The target is a Lacal_2735 family protein from Nonlabens.

Target sequence: MEYAYKSYEIDFEKLQRLEKRYSSLMKKSFNAGLKNRAYSDELNSKALELRKEIHILRSELLTDA

Starting nanobody, numbered sequentially: EVQLVESGGGLVQPGGSLTLSCAASGFTFVIPLMAWYRQAPGKKRELVAGITDDGSTDYADSVKGRFTISRDNAKNSVYLQMNSLRAEDTAVYYCAASLLYSAGFGNLKYWGQGTLVTVSS

Predicted complex (target, then binder):
């Protein structure tokens, strides 16, 4: 069962959750903007790191699937 | 880049115990599959034990009852407690991992350098 369709579905669902978190961080960074520049920059930095990890995971999933 | 570093290898007497550790870095999310492999001189690398992020485990028949795999998800670390060691357990032990559940324990992508375990008679 772990190597069936459900295993790929679990991996794809994880990728989708990470992409939604990336979008949320970018929205929070934009909304913090002029009011709290340091916090906005912190959120943007977290978003860029998350984007790198999403890229790795997406690449492996497309290569190994 | 995901990196795996093993530690805890060494020289031990038959019947003795040893704990191997592996720390993963370069990835902040919980790694779905982590495992220990070993390779004795002149032999193929073989799976010793595997563990999923939710704690499900699988063991080679030759180590069942003697070895225990465990993990610390907060650290992305995996451990191998080896008890009742025998001469045939002498090998280089490798930590391995996959970011994908669909890969399975037989198709792990990330590998450490290995740590030598010698069981002297």

Every structure and binding outcome described here is a computational prediction, not a measurement.

Phenylalanine in place of the binder's Tyr101 and lysine in place of its Tyr110: predicted binding deteriorates versus the reference, the best design so far and for now the starting nanobody. In that design's CDR3 loop, Tyr101 rests against target Ile10 and hydrogen-bonds through its backbone to target Asp11, while Tyr110 hydrogen-bonds to target Glu60. The variant cannot be placed reliably, and neither substitution can be singled out.

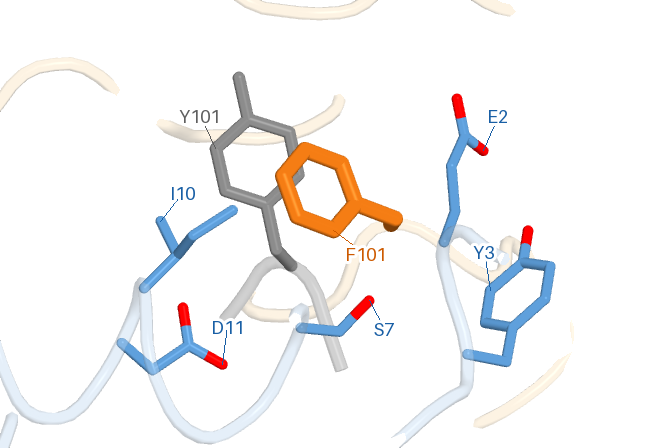
Phenylalanine in place of Tyr101, overlaid on the earlier pose near target Ile10 and Asp11, with the old side chain gray, the new one orange and target residues blue. Dashes in these pictures mark polar contacts in a single prediction; only those that persist from model to model count as bonds in the text.

The variant with leucine in place of Phe29, in CDR1, is predicted to bind better and becomes the reference. Leucine keeps the ring's contacts with target Leu18, Leu50 and Glu53 and adds a backbone hydrogen bond to that glutamate. A smaller hydrophobic side chain may let the loop settle closer to the helices.

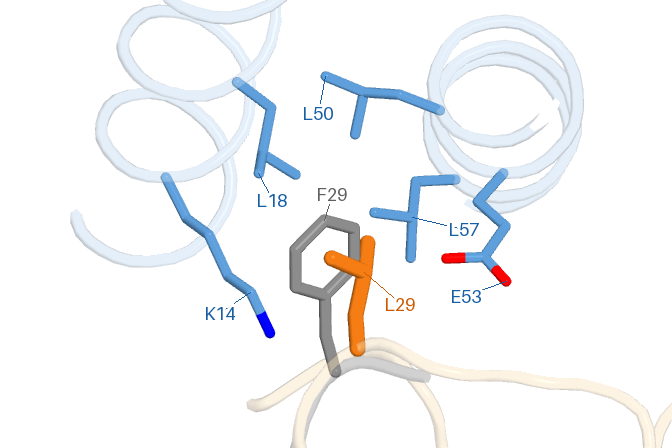
Leucine in place of Phe29, beside target Leu18, Leu50 and Glu53.

Threonine in place of Ser102, in CDR3, is predicted to lower affinity. Serine lies against target Ser7 and Tyr8 and bonds to target Asp11 through both backbone and hydroxyl. Threonine keeps a hydroxyl yet yields no dependable pose, suggesting little room for its extra methyl group.

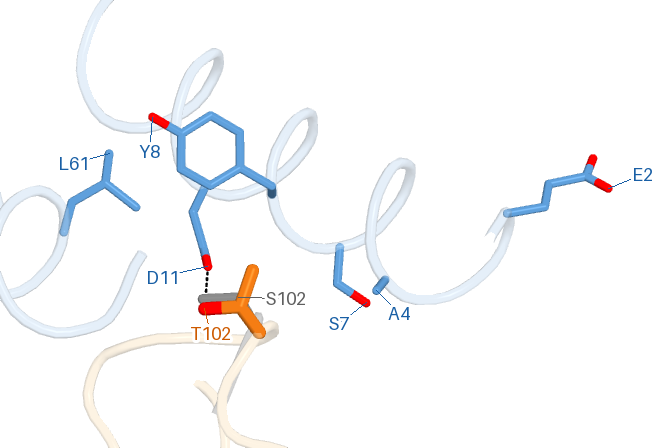
Threonine in place of Ser102, near target Ser7, Tyr8 and Asp11.

With arginine in place of Leu29 and leucine in place of Phe105, the computed outcome is a large loss. Phe105, in CDR3, has no lasting target contact, whereas Leu29 meets target Leu18 and Leu50. Putting a charge against those leucines is a plausible cost, though the variant's placement is uncertain and the substitutions are not separated.

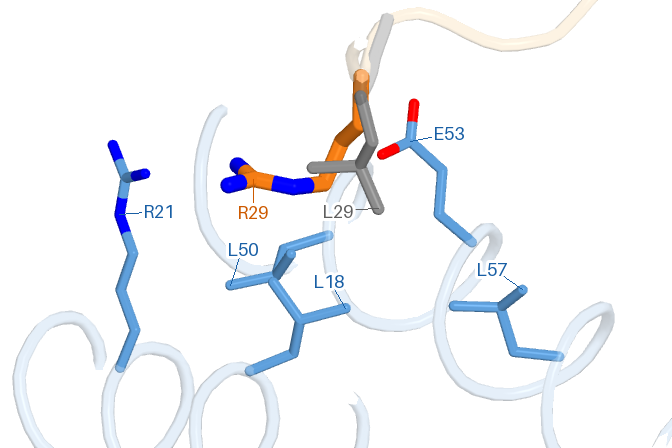
Arginine in place of Leu29, near target Leu18, Leu50 and Glu53.

Predicted binding with proline in place of Thr28 and histidine in place of Ser102 is far worse than the reference's. Thr28, in CDR1, bonds to target Glu53 through backbone and side chain. No trustworthy pose emerges, but proline lacks both the amide hydrogen and the hydroxyl, and histidine may crowd target Asp11.

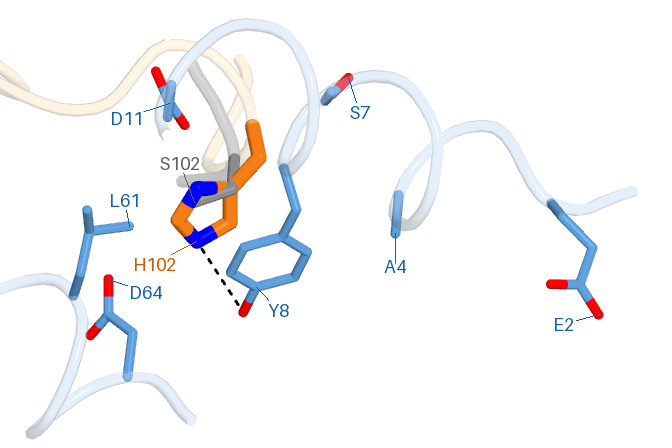
Histidine in place of Ser102, near target Ser7, Tyr8 and Asp11.

Isoleucine in place of Val30: modelled binding holds steady, and the reference keeps valine. This CDR1 residue goes from grazing target Lys14 to bonding with it through the backbone, so the extra carbon appears to add little.

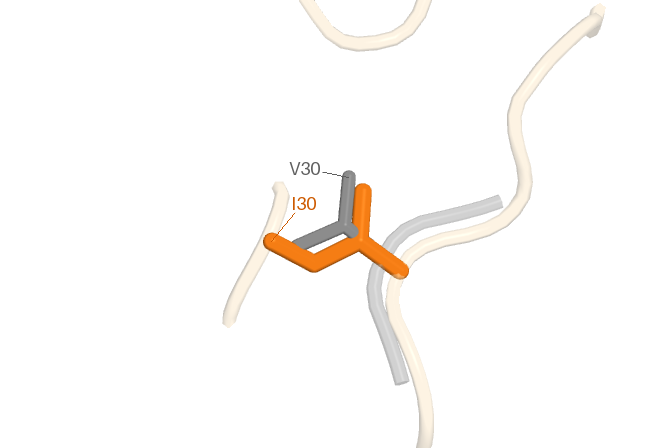
Isoleucine in place of Val30, with no target residue close enough to draw.

The variant with lysine in place of Phe27 is expected to bind worse. The CDR1 ring leans on target Glu53 and Leu57. Lysine could in principle pair with the glutamate, but the model finds no convincing arrangement, perhaps because nonpolar bulk matters more here.

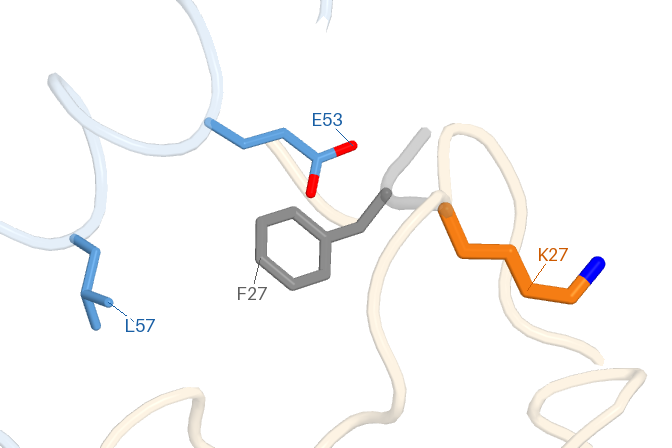
Lysine in place of Phe27, near target Glu53 and Leu57.

Isoleucine in place of Gly26, with lysine in place of Tyr101, is predicted to enhance affinity, and both carry forward. Ile26 reaches target Glu53, where glycine made no stable contact. Lys101 gives up tyrosine's packing against target Ser7, Ile10 and Asp11 but keeps the backbone bond to the aspartate. Elsewhere, binder Phe27 trades its packing against target Glu53 and Leu57 for a backbone bond to the glutamate, binder Thr28 loses its side-chain bond there, and binder Leu99 reaches target Ile56. The gain may reflect this wider resettling.

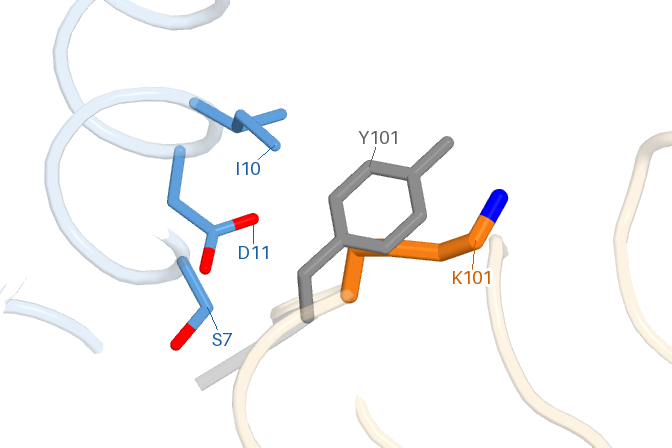
Lysine in place of Tyr101, near target Ser7, Ile10 and Asp11.

With glutamine in place of Thr28 and histidine in place of Tyr110, the computed outcome is a large improvement, giving a new reference. Threonine touched target Leu50 and bonded through its backbone to target Glu53. The longer glutamine keeps those contacts, spreads across target Lys46, Glu49 and Glu53, and adds a backbone bond to target Arg21. His110 holds target Glu60 as tyrosine did. Binder Val2 also gains contact with target Ile56, and binder Lys109 forms a salt bridge with target Asp64. Either substitution could contribute.

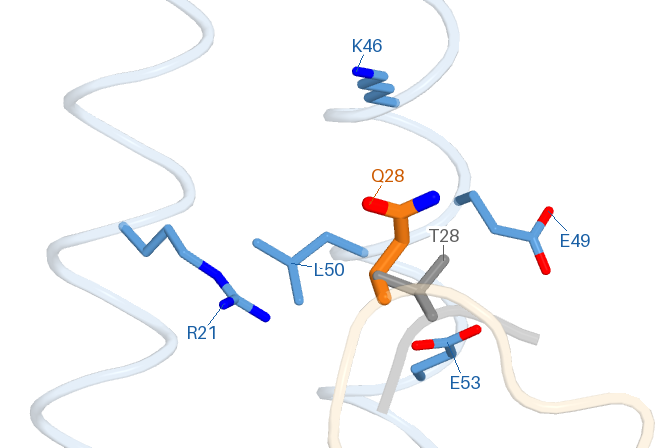
Glutamine in place of Thr28, among target Arg21, Lys46, Glu49, Leu50 and Glu53.

Predicted binding with phenylalanine in place of Gln28 and tyrosine in place of His110 is worse than the reference's. Phe28 covers much the same surface but loses the backbone bond to target Arg21, while Tyr110 still holds target Glu60. Binder Ser102 loses a bond to the backbone of target Ser7, and a new salt bridge from binder Asp53 to target Lys14 apparently fails to compensate.

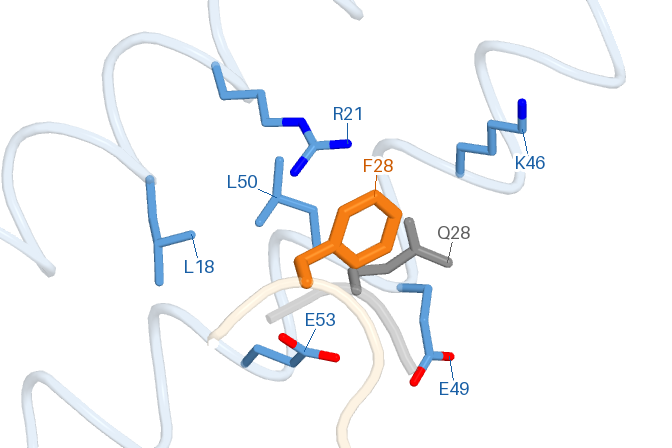
Phenylalanine in place of Gln28, near target Arg21, Glu49 and Glu53.

Glycine in place of Leu99 and lysine in place of Ser102: predicted binding deteriorates sharply. Leu99, in CDR3, lies across target Ile56, Leu57 and Glu60. Glycine removes that hydrophobic cover, and lysine removes the hydroxyl serving target Asp11. Either could explain why no reliable pose appears.

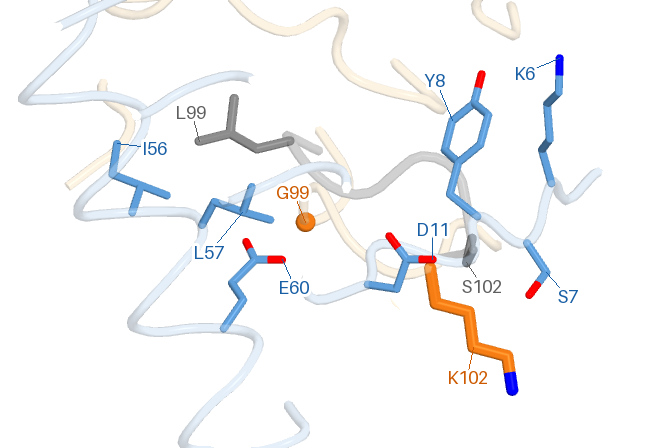
Lysine in place of Ser102 and glycine in place of Leu99, near target Asp11, Ile56 and Leu57.

The variant with asparagine in place of Gln28 and valine in place of Leu29 is predicted to bind far worse. Asn28 adds hydrogen bonds to target Glu49 and Glu53 but no longer lies against target Lys46 and Glu49, and Val29 loses its packing against target Glu53. Both side chains are shorter, and extra polar bonds seem a poor exchange for reach.

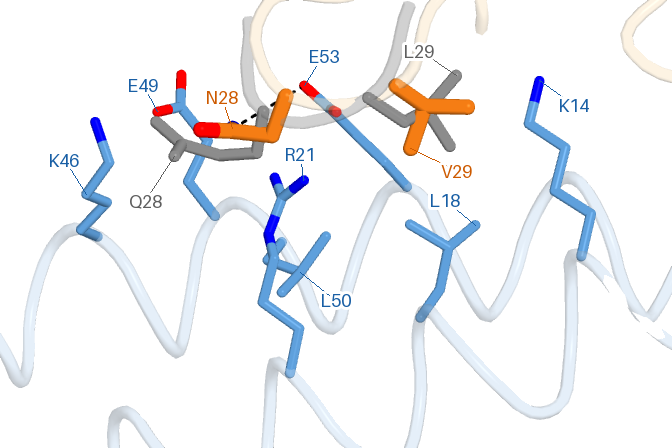
Asparagine in place of Gln28 and valine in place of Leu29, near target Leu18, Glu49 and Glu53.

Histidine in place of Ser102, with asparagine in place of His110, is predicted to lower affinity greatly. His102 only brushes target Asp11, without serine's hydrogen bonds. Asn110 still bonds to target Glu60 but no longer rests against it. CDR1 also loses backbone bonds to target Arg21 and Lys14, suggesting that the disturbance spreads.

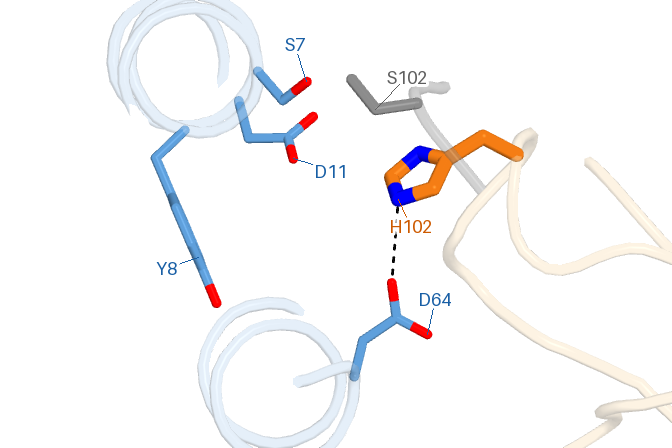
Histidine in place of Ser102, near target Tyr8, Asp11 and Asp64.

With histidine in place of Gln28 and lysine in place of Ser102, the computed outcome is a large loss. His28 keeps its backbone bonds and bonds to target Glu49 but leaves target Lys46. Lys102 reaches target Asp64 while forfeiting serine's side-chain bonds to target Ser7 and Asp11. Binder Lys109 loses its salt bridge, possibly through competition between the lysines.

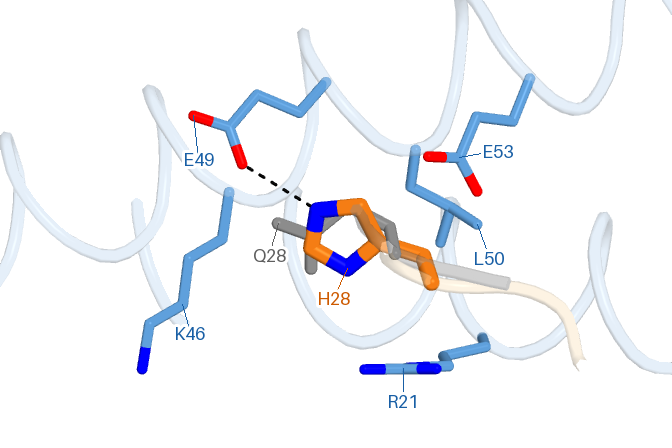
Histidine in place of Gln28, near target Lys46, Glu49 and Glu53.

Predicted binding with histidine in place of Ile26 and isoleucine in place of Leu100 is far worse than the reference's. Position 26 lets go of target Glu53, and neighbouring backbone bonds to target Glu53 and Arg21 disappear. In CDR3, Ile100 retains target Asp11, Glu60, Leu61 and Asp64 but misses target Tyr8, perhaps because it branches closer to the backbone.

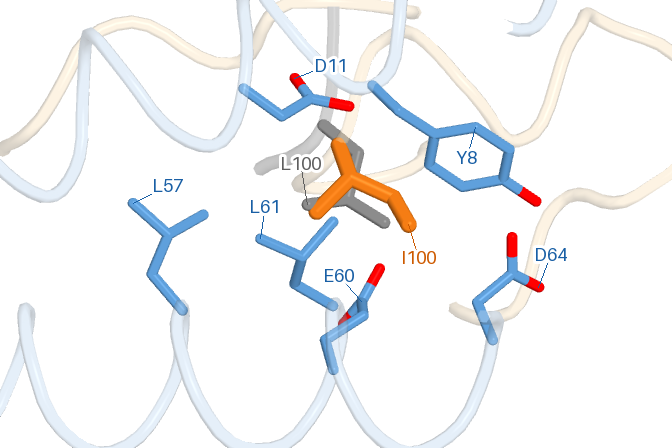
Isoleucine in place of Leu100, near target Tyr8, Glu60 and Leu61.

Serine in place of Leu29: modelled binding deteriorates steeply. Serine still touches target Leu18 and even adds a hydrogen bond to target Glu53, but leucine's packing against that glutamate goes, as does binder Ser102's bond to target Ser7. This lone substitution suggests that hydrophobic bulk is worth more here than another polar bond.

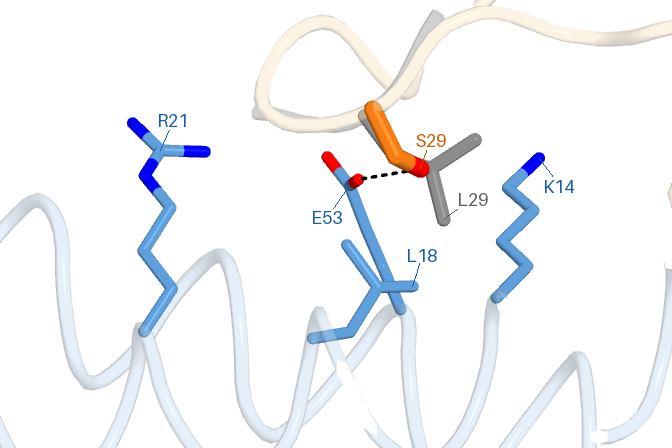
Serine in place of Leu29, near target Leu18 and Glu53.

The variant with lysine in place of Ile26 and tyrosine in place of His110 is expected to bind far worse. Despite its complementary charge, Lys26 scarcely meets target Glu53, while Tyr110 preserves the contacts with target Glu60. CDR1 loses backbone bonds to target Glu53 and Arg21, as in the His26 variant, hinting that isoleucine helps position the loop.

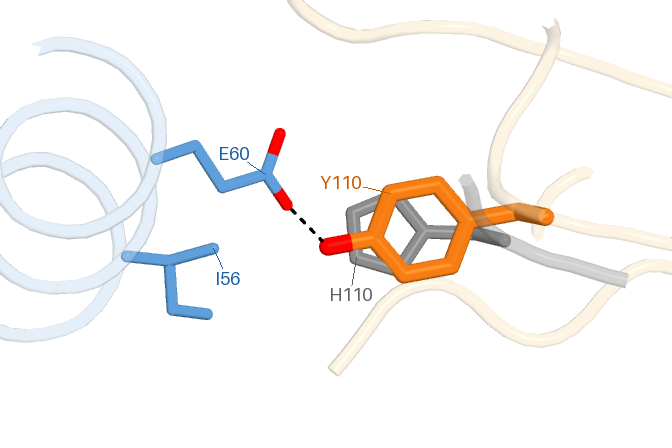
Tyrosine in place of His110, near target Ile56 and Glu60.

Asparagine in place of both Leu29 and Val30 is predicted to be strongly affinity-lowering. The original pair touches target Leu18 and makes backbone bonds to target Glu53 and Lys14. The variant has no credible pose to inspect, but the result fits a preference for a nonpolar residue at 29.

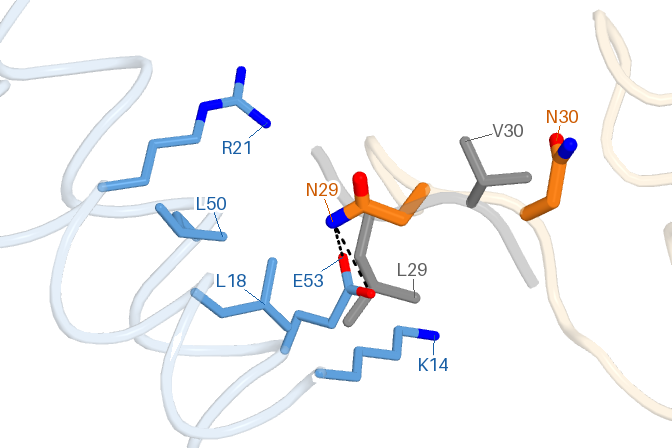
Asparagine in place of Leu29 and Val30, near target Lys14, Leu18 and Glu53.

With valine in place of Leu100 and asparagine in place of Lys109, the computed outcome is a large loss. Leu100 spans a patch that includes target Tyr8 and Leu61, and Lys109 pairs with target Asp64. The new geometry is uncertain, but shortening one side chain and neutralizing the other could loosen CDR3.

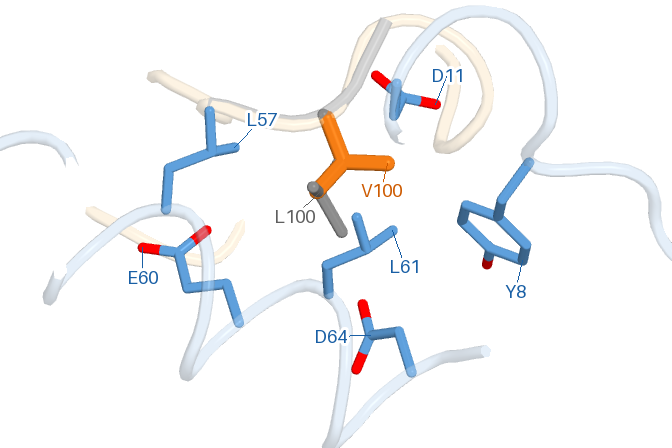
Valine in place of Leu100, overlaid on the earlier pose near target Tyr8, Leu61 and Asp64.

The best design overall carries Ile26, Gln28, Leu29, Lys101 and His110. It is predicted to bind far better than the start, with a confidently modelled interface.

Final sequence: EVQLVESGGGLVQPGGSLTLSCAASIFQLVIPLMAWYRQAPGKKRELVAGITDDGSTDYADSVKGRFTISRDNAKNSVYLQMNSLRAEDTAVYYCAASLLKSAGFGNLKHWGQGTLVTVSS

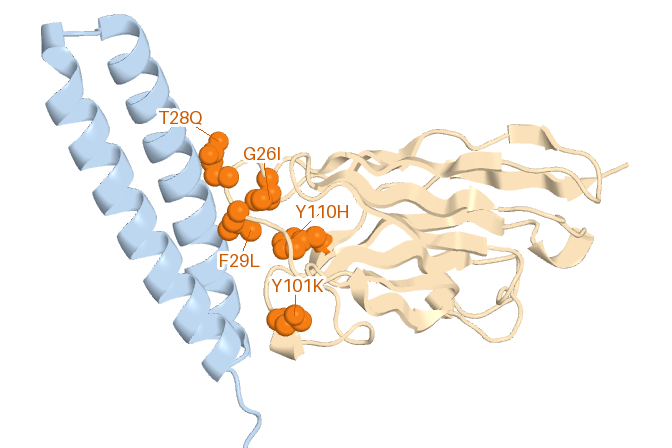
The final complex, with the target pale blue, the binder pale orange and side chains that differ from the start as orange spheres.

Against this target, the predictions favor a binder that combines close packing with hydrogen bonds to acidic residues on the helices. In CDR1, that means hydrophobic Ile26, aromatic Phe27, long and polar Gln28, and medium-sized aliphatic Leu29, with the loop's backbone bonding to target Glu53, Arg21 and Lys14. In CDR3, they favor leucines at 99 and 100, a small serine at 102 for target Asp11, a positive Lys109 for target Asp64, and a hydrogen-bonding ring, histidine in the best design, at 110 for target Glu60. Binder positions 30 and 101 work mainly through their backbones and appear more tolerant.

The predictions argue against enlarging Ser102, making position 29 polar or charged, shortening the interface leucines, or adding lysine simply because a glutamate is near. The evidence is most direct at binder positions 27, 29, 30 and 102, which are tested alone; the other preferences are inferred from paired substitutions.